A binding site made mostly of helices poses a mixed chemical problem when nonpolar and charged side chains share its surface. The site on this polyketide synthase target offers small nonpolar residues, a tryptophan, an arginine and a cluster of carboxylates. A binder must cover the nonpolar parts while compensating any polar group that it takes out of water.

The target sequence is: MPVQLTATEIEQWLVGRVVAYGKIQADDFTVDTPLAELGLDSVYALTLCGDIEDEFQLEVDPTIVWDHPTIRELAEGILQRAEE

The starting binder is a nanobody (VHH) with the sequence: QVQLQESGGGLVQAGGSLRLSCTTSGFILAIIAVSWFRQAPGEEREFVGAIRRIIGNTDYADSVKGRFTISRDNAKNTFYLQMNSLKTEDTAVYYCAAKILYPRTYSNEEDYDYWGQGTQVTVSS

Here is the predicted structure of the unmutated complex.
């Protein structure tokens, strides 16, 4: 687990993932854009879950993206799980 | 879309120290790790060490463990390779590289998407 982690750092990490997956430019979305518009609740849902597990050493399943429909909300969900 | 630039190379006597810098620019939020590789004349490029961008874990080749340290300056988007107790066999061109996709290891150069141009380090006896 990271020693010190904030919701803002996780938001920035998620922005990096969206751009890294290669479909959307950074200027074309915000942390409040629905994940469905970014492909994160469908095409990339399993990839994103694997990346979350690898980076944060958490066990998650795709329901996390359905329960948290934006980058802002997903970052808060990841942080809450990392603190448990 | 990510650019890397090394600096800080030069000539140093054996037993001396040198710090290399790797400045990152472009879309740096995609970077998950930065690594240093080196290549001596007539040899294959070899892994020196890596740092994961967020959690800060480092890993080093056995030949440099205890002598080299990788660190990061978040404010400057810059990664450092501190090289201490330098030996003539450390003479090489040093490259920094960044990866944006998760892999099983950080030592495989084929997994790095962006590379700097390299900086020469020469260790004299």
């Amino acid at each position: 687990m990271p020693v010190q982690l904030t919701a803002t750092e996780i938001e920035q990490w998620l922005v990096g993932r969206v751009v890294a997956y290669g479909k959307i430019q950074a200027d074309d979305f915000t942390v409040d854009t629905p994940l469905a518009e970014l492909g994160l609740d469908s095409v990339y849902a399993l990839t994103l879950c694997g990346d979350i597990e690898d980076e944060f050493q958490l066990e998650v399943d795709p329901t996390i993206v359905w329960d948290h429909p934006t980058i802002r909300e997903l970052a808060e969900g990841i942080l809450q799980r990392a603190e448990e | 879309q990510v650019q890397l630039q090394e600096s800080g190379g030069g000539l140093v006597q054996a037993g001396g120290s040198l710090r290399l810098s790797c400045t990152t620019s472009g879309f740096i939020l995609a970077i998950i790790a930065v690594s240093w590789f080196r290549q001596a004349p007539g040899e294959e490029r070899e892994f020196v060490g890596a740092i994961r961008r967020i959690i800060g874990n480092t890993d080093y080749a056995d030949s440099v463990k205890g002598r080299f340290t990788i660190s990061r300056d978040n404010a400057k988007n810059t990664f450092y390779l501190q090289m201490n107790s330098l030996k003539t066999e450390d003479t090489a061109v040093y490259y920094c590289a960044a990866k944006i996709l998760y892999p099983r290891t950080y030592s495989n150069e084929e997994d790095y998407d962006y590379w700097g141009q390299g900086t020469q380090v020469t260790v004299s006896s």

All structures and outcomes here are computed predictions, untested by experiment. Residues are numbered sequentially along each chain, without an antibody numbering scheme. Each mutant is made from, and compared with, the running best, which is initially the starting nanobody.

The first mutant is L29D/I54V. Binder L29, in CDR1, rests on target Q12 and V15, while binder I54, in CDR2, lies against target W13 and E55. The mutant is predicted to bind more weakly. No reliable complex emerges, but a carboxylate beside a valine and a shorter side chain beside a tryptophan could both cost nonpolar contact.

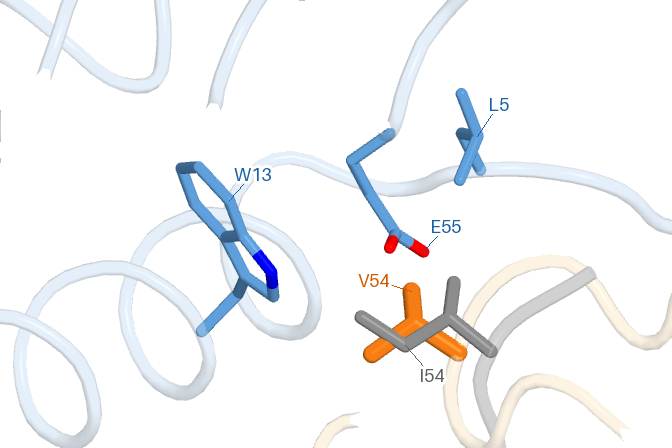
I54V is shown near target L5, W13 and E55, with the old side chain in gray, the new one in orange and target residues in blue. Each close-up shows one of several predicted models, with close polar atoms joined by dashes; only those that persist from model to model count as bonds in the text.

F27S/Y102E replaces two aromatic residues. F27 covers target V15, G16, V19 and A26. Y102, in CDR3, hydrogen-bonds to target W13 and E55 and also lies against R17, D51 and D54. Computed binding goes down sharply, and the binder's placement becomes uncertain. Besides removing two rings, the mutations probably bring a negative charge up to the target's acidic cluster.

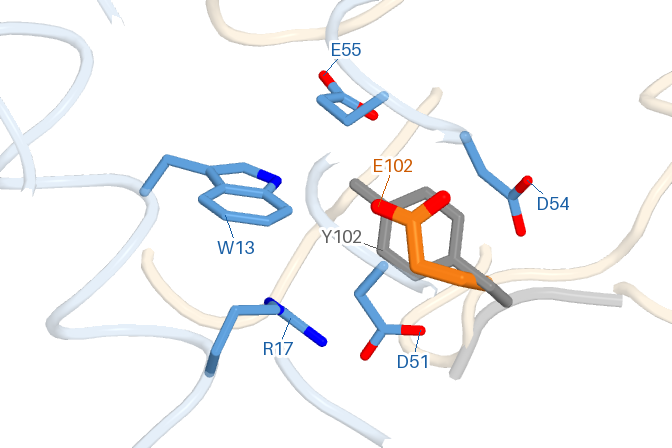
Y102E is shown with target W13, R17, D51, D54 and E55.

L29D/I54V/I55R repeats the first pair and also changes I55, which contacts target P2. The result is a predicted loss. R55 hydrogen-bonds to the backbone of target E55 and reaches F56 and Q57, but D29 only grazes the target and V54 retains just W13. The arginine's new contacts apparently cannot repay the lost packing.

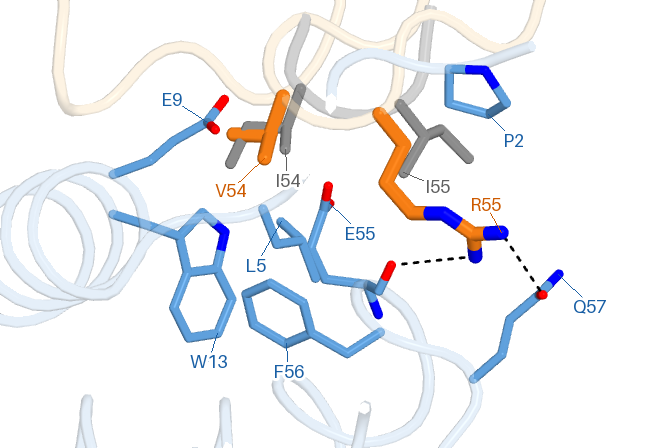
I55R and I54V appear with target residues including P2, W13, E55, F56 and Q57.

I100V/Y102G alters the tyrosine together with I100, which forms a backbone hydrogen bond with target R17. Predicted affinity decreases greatly, and no dependable binding geometry is found. Valine could keep a backbone bond, so removal of the tyrosine side chain is the likelier cause.

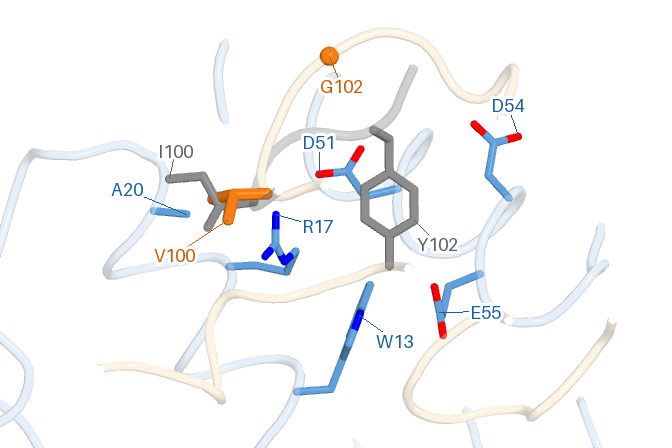
Y102G and I100V are drawn with target W13, R17, A20, D51, D54 and E55.

R52K/Y102W preserves a positive charge and an aromatic ring. Binder R52 forms a salt bridge with target E55, a partner it shares with Y102, and a hydrogen bond to the backbone of target D54. This mutant is predicted to bind far more weakly. Its contacts cannot be assigned, but the result suggests that shape and hydrogen-bond geometry matter at one or both positions.

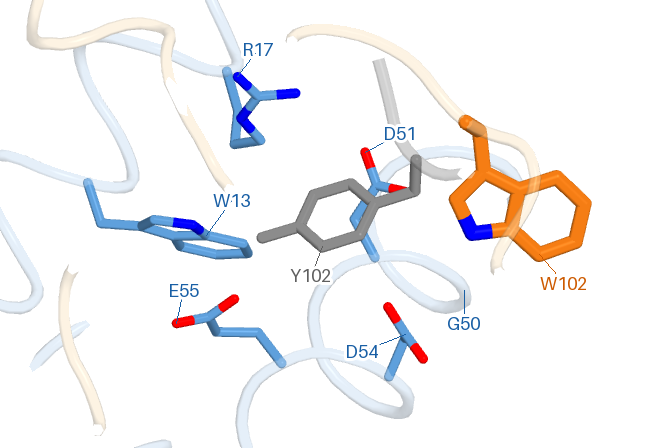
Y102W is shown among target W13, R17, G50, D51, D54 and E55.

In A30S/I55L, the original alanine has a backbone hydrogen bond with target R17, and the isoleucine sits on target P2. Computed binding goes up, and this mutant becomes the running best. S30 keeps the R17 bond, fits against target G16 and hydrogen-bonds to its backbone. L55 makes only glancing contacts, and binder L29 loses target V15. Glycine leaves a helix backbone accessible to a small hydroxyl, which may explain the gain, although the two mutations are not separated.

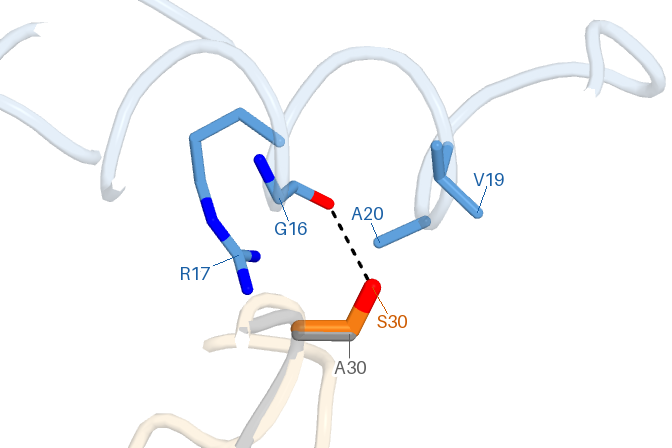
A30S is shown beside target G16, R17, V19 and A20.

I32A/L55A/Y102Q changes the tyrosine and two lightly engaged residues: I32 brushes target R17, and L55 brushes target P2, V3, L5 and E55. A large predicted loss follows, with no well-defined complex. Glutamine can form hydrogen bonds, but it probably cannot replace the ring's broad surface.

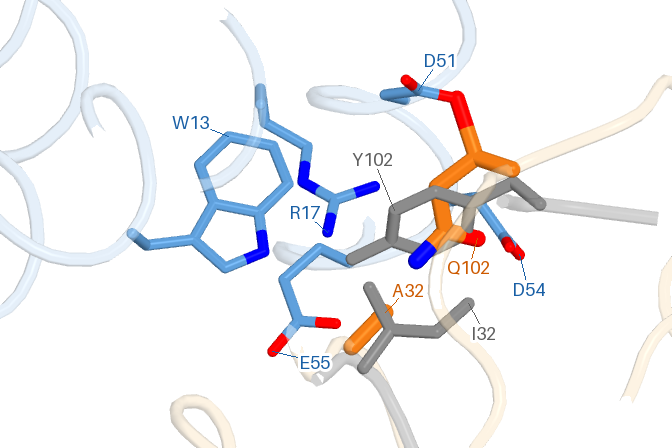
Y102Q and I32A appear with target W13, R17, D51, D54 and E55.

L29I/S30T/I54T acts on the binder's contacts with target Q12, with G16 and R17, and with W13 and E55, respectively. Predicted affinity decreases. I29 touches more of the helix, T30 trades the G16 hydrogen bond for packing against target V19 and A20, and binder L55 gains target L5. However, T54 leaves W13 while hydrogen-bonding to E55, and binder F27 loses target V19 and A26. These nonpolar losses may outweigh the additions.

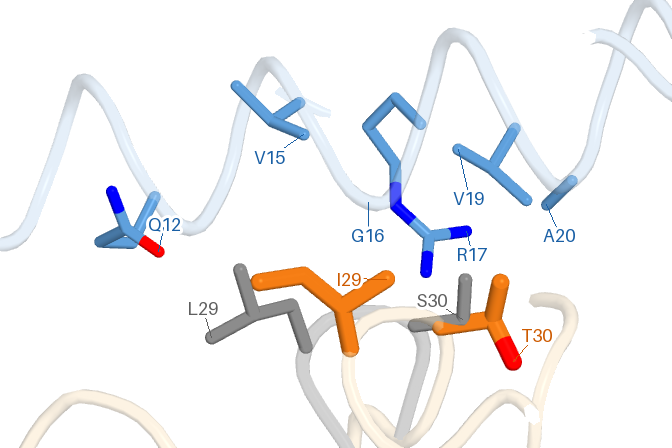
S30T and L29I are drawn with target Q12, V15, G16, R17, V19 and A20.

F27L/S30Q/I54K replaces the ring lying on target G16, V19 and A26, the serine bonded to G16, and the isoleucine on target W13 and E55. Computed binding goes down steeply. The arrangement of the chains is uncertain, but long polar side chains plausibly fit poorly where compact ones sat.

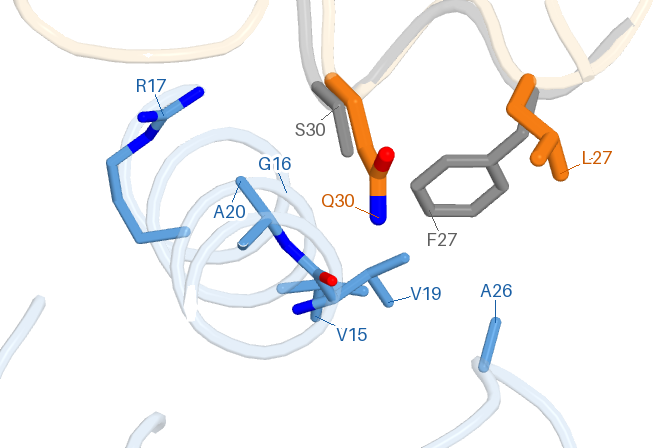
S30Q and F27L are laid onto the earlier design's pose, beside target V15, G16, R17, V19, A20 and A26.

S30T/P103L adds a methyl group to that serine and replaces a CDR3 proline that just grazes target D54. The mutant is predicted to bind more tightly and becomes the running best. T30 lacks the hydrogen bond to target G16 but nestles against G16, V19 and A20, keeping the R17 backbone bond. L103 has no persistent target contact. Either the added packing or an indirect change in CDR3 could be responsible.

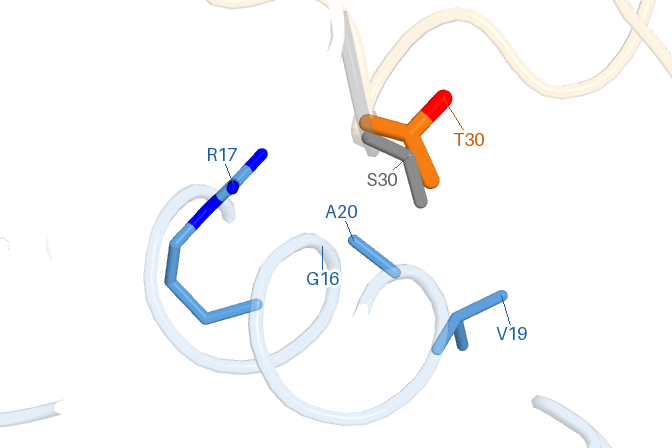
S30T is shown with target G16, R17, V19 and A20.

T30A/L103P returns the threonine on that helix and the uncommitted leucine to their starting identities. The outcome is a predicted loss. A30 retains only the backbone bond with target R17, although binder F27 gains target V15 and G16, and binder R104 gains target D54. Alanine may be too small to use this surface fully, but position 103 again changes alongside it.

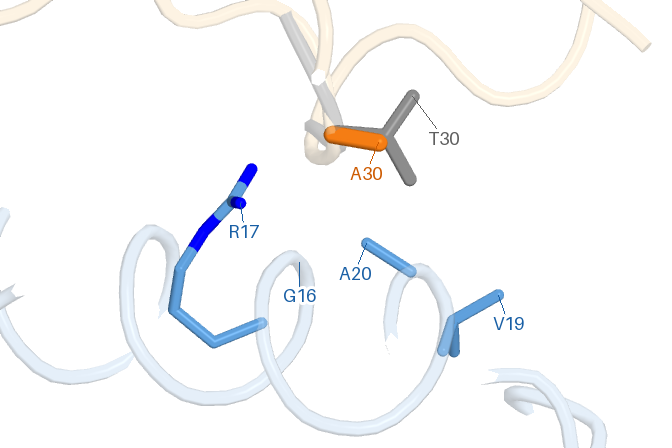
T30A appears beside target G16, R17, V19 and A20.

L29V/T30Y shortens the residue on target Q12 and enlarges the one on G16, V19 and A20. Computed binding goes down. V29 still reaches Q12, and Y30 keeps V19, A20 and the R17 bond but loses G16. A bulky ring may be unable to sit as close to the helix.

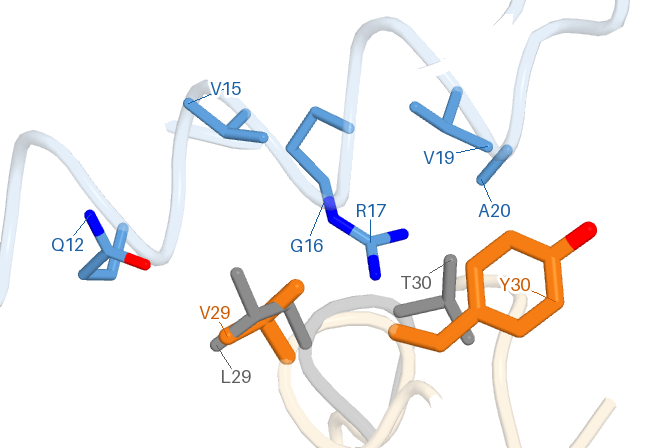
T30Y and L29V are shown with target Q12, V15, G16, R17, V19 and A20.

T30S/K99V/L101N changes the same threonine and two CDR3 residues: K99, which has no lasting target contact, and L101, which skims target A20. Predicted affinity increases, making this the running best. S30 recovers its hydrogen bond to target G16. Binder F27 now meets G16 and binder I32 rests on target R17, while binder R52 loses its hydrogen bond and salt bridge to target D54. Neither V99 nor N101 holds a steady contact, so any contribution from them is probably indirect, perhaps through loop shape.

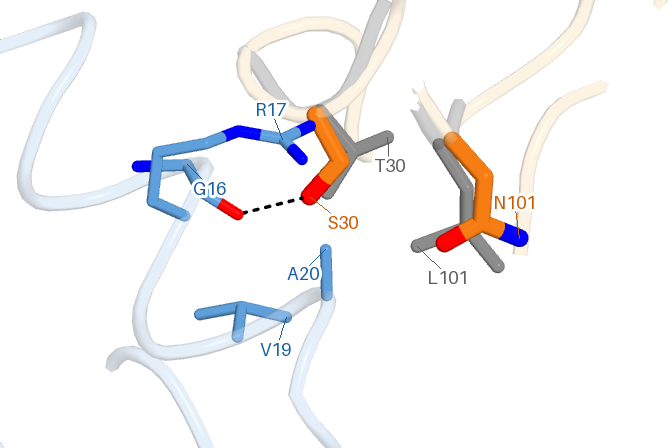
T30S and L101N are drawn with target G16, R17, V19 and A20.

I54V/Y102M alters two side chains that both touch target W13 and E55. The mutant is predicted to bind much more weakly. V54 keeps only W13. M102 lies against target D51, D54 and E55 but loses W13, R17 and the tyrosine's hydrogen bonds. A salt bridge gained between binder R52 and target E55 is apparently too little compensation.

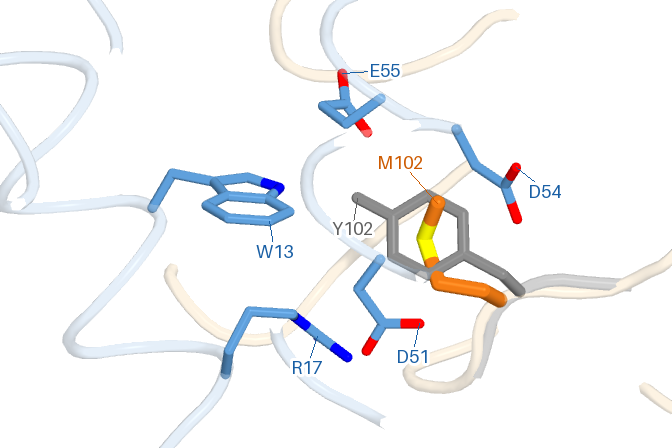
Y102M is shown with target W13, R17, D51, D54 and E55.

L29Q/I54V puts an amide in place of the leucine on target Q12 and V15, and trims the isoleucine on W13 and E55. The predicted loss is large, and the binder has no reliable placement. As with L29D/I54V, thinning two nonpolar contacts at once is a plausible cause, here without any added charge.

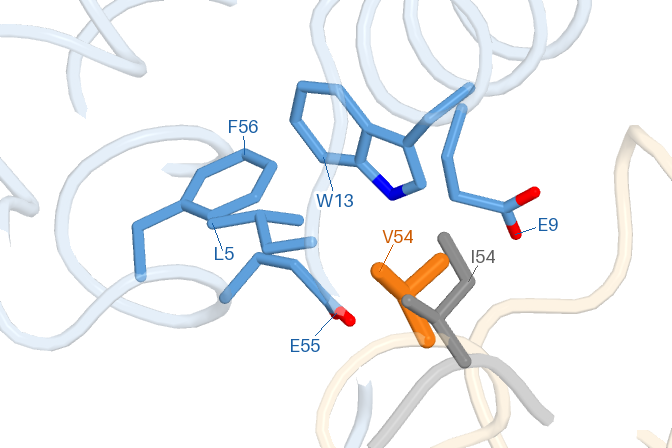
I54V appears with target L5, E9, W13, E55 and F56.

I32S/I54K/I100W replaces three isoleucines: I32 lies on target R17, I54 on W13 and E55, and I100 has a backbone bond with R17. Predicted affinity decreases markedly. No trustworthy interface remains to inspect, but lost nonpolar packing and crowding by the new tryptophan could both contribute.

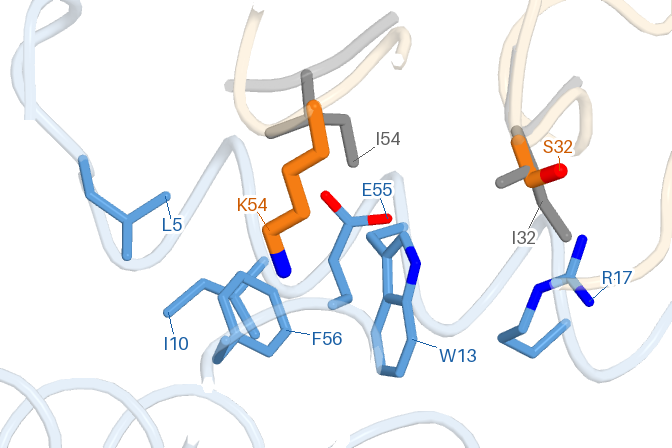
I54K and I32S are laid onto the earlier design's pose, near target residues including W13, R17 and E55.

L29E/L55R introduces charges where L29 meets target Q12 and V15 and where L55 now meets target M1. Computed binding goes far down, leaving the complex ill defined. Glutamate may be costly to desolvate beside V15, in keeping with the other polar replacements at position 29, though the arginine may share the blame.

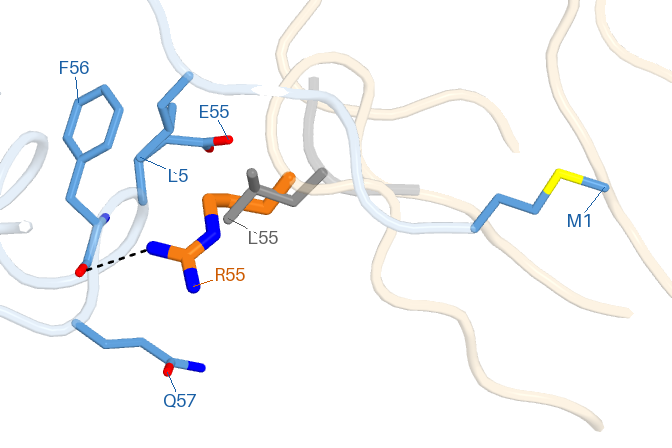
L55R is drawn with target M1, L5, E55, F56 and Q57.

I32W/Y102F enlarges the residue on target R17 and removes the hydroxyl from the tyrosine bonded to target W13 and E55. The result is a large predicted loss, without a dependable structure. Phenylalanine cannot make those side-chain hydrogen bonds, but W32 might also obstruct the interface, so the hydroxyl's contribution is not isolated.

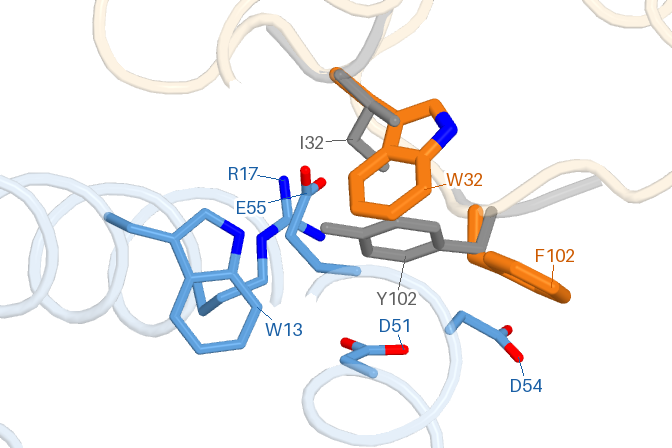
Y102F and I32W are laid onto the earlier design's pose, with target W13, R17, D51, D54 and E55.

The best design overall is A30S/I55L/K99V/L101N/P103L relative to the starting nanobody. It is predicted to bind far more tightly than the start, with a confidently modelled interface.

Its sequence is: QVQLQESGGGLVQAGGSLRLSCTTSGFILSIIAVSWFRQAPGEEREFVGAIRRILGNTDYADSVKGRFTISRDNAKNTFYLQMNSLKTEDTAVYYCAAVINYLRTYSNEEDYDYWGQGTQVTVSS

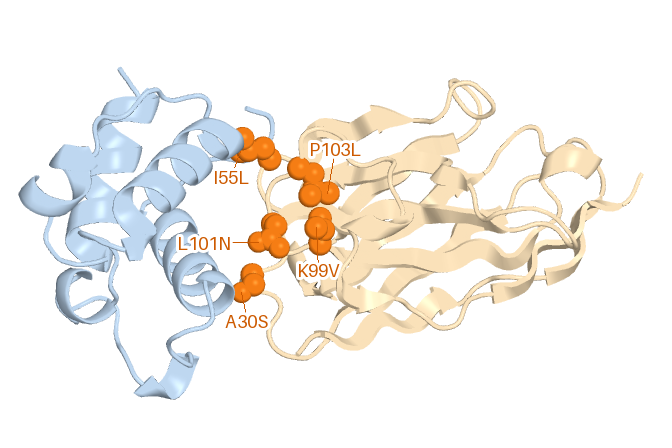
The whole final complex shows the target in pale blue and the binder in pale orange, with side chains that differ from the start as orange spheres.

Against this target, the predictions favor tyrosine at binder position 102, where one side chain spans target W13, R17 and the acidic cluster and hydrogen-bonds to W13 and E55. Every mutant replacing it shows a large predicted loss, even with another aromatic residue, although each carries other mutations too. Nearby, isoleucine is favored at binder position 54 to cover W13 and E55, while target R17 is held by packing from binder I32 and backbone bonds with binder positions 30 and 100.

Along the target surface from Q12 to A26, the predictions favor nonpolar F27 and L29 in the binder, with a small hydroxyl-bearing residue, serine or threonine, at position 30 close to target G16. Binder L55 makes variable contacts at the edge of the site, and V99, N101 and L103 accompany predicted gains that no contacts of their own explain. The changes to avoid, judging from mutations made in combination, are polar or charged residues at position 29, smaller or polar ones at 27 and 54, bulky ones at 30, and any replacement of Y102.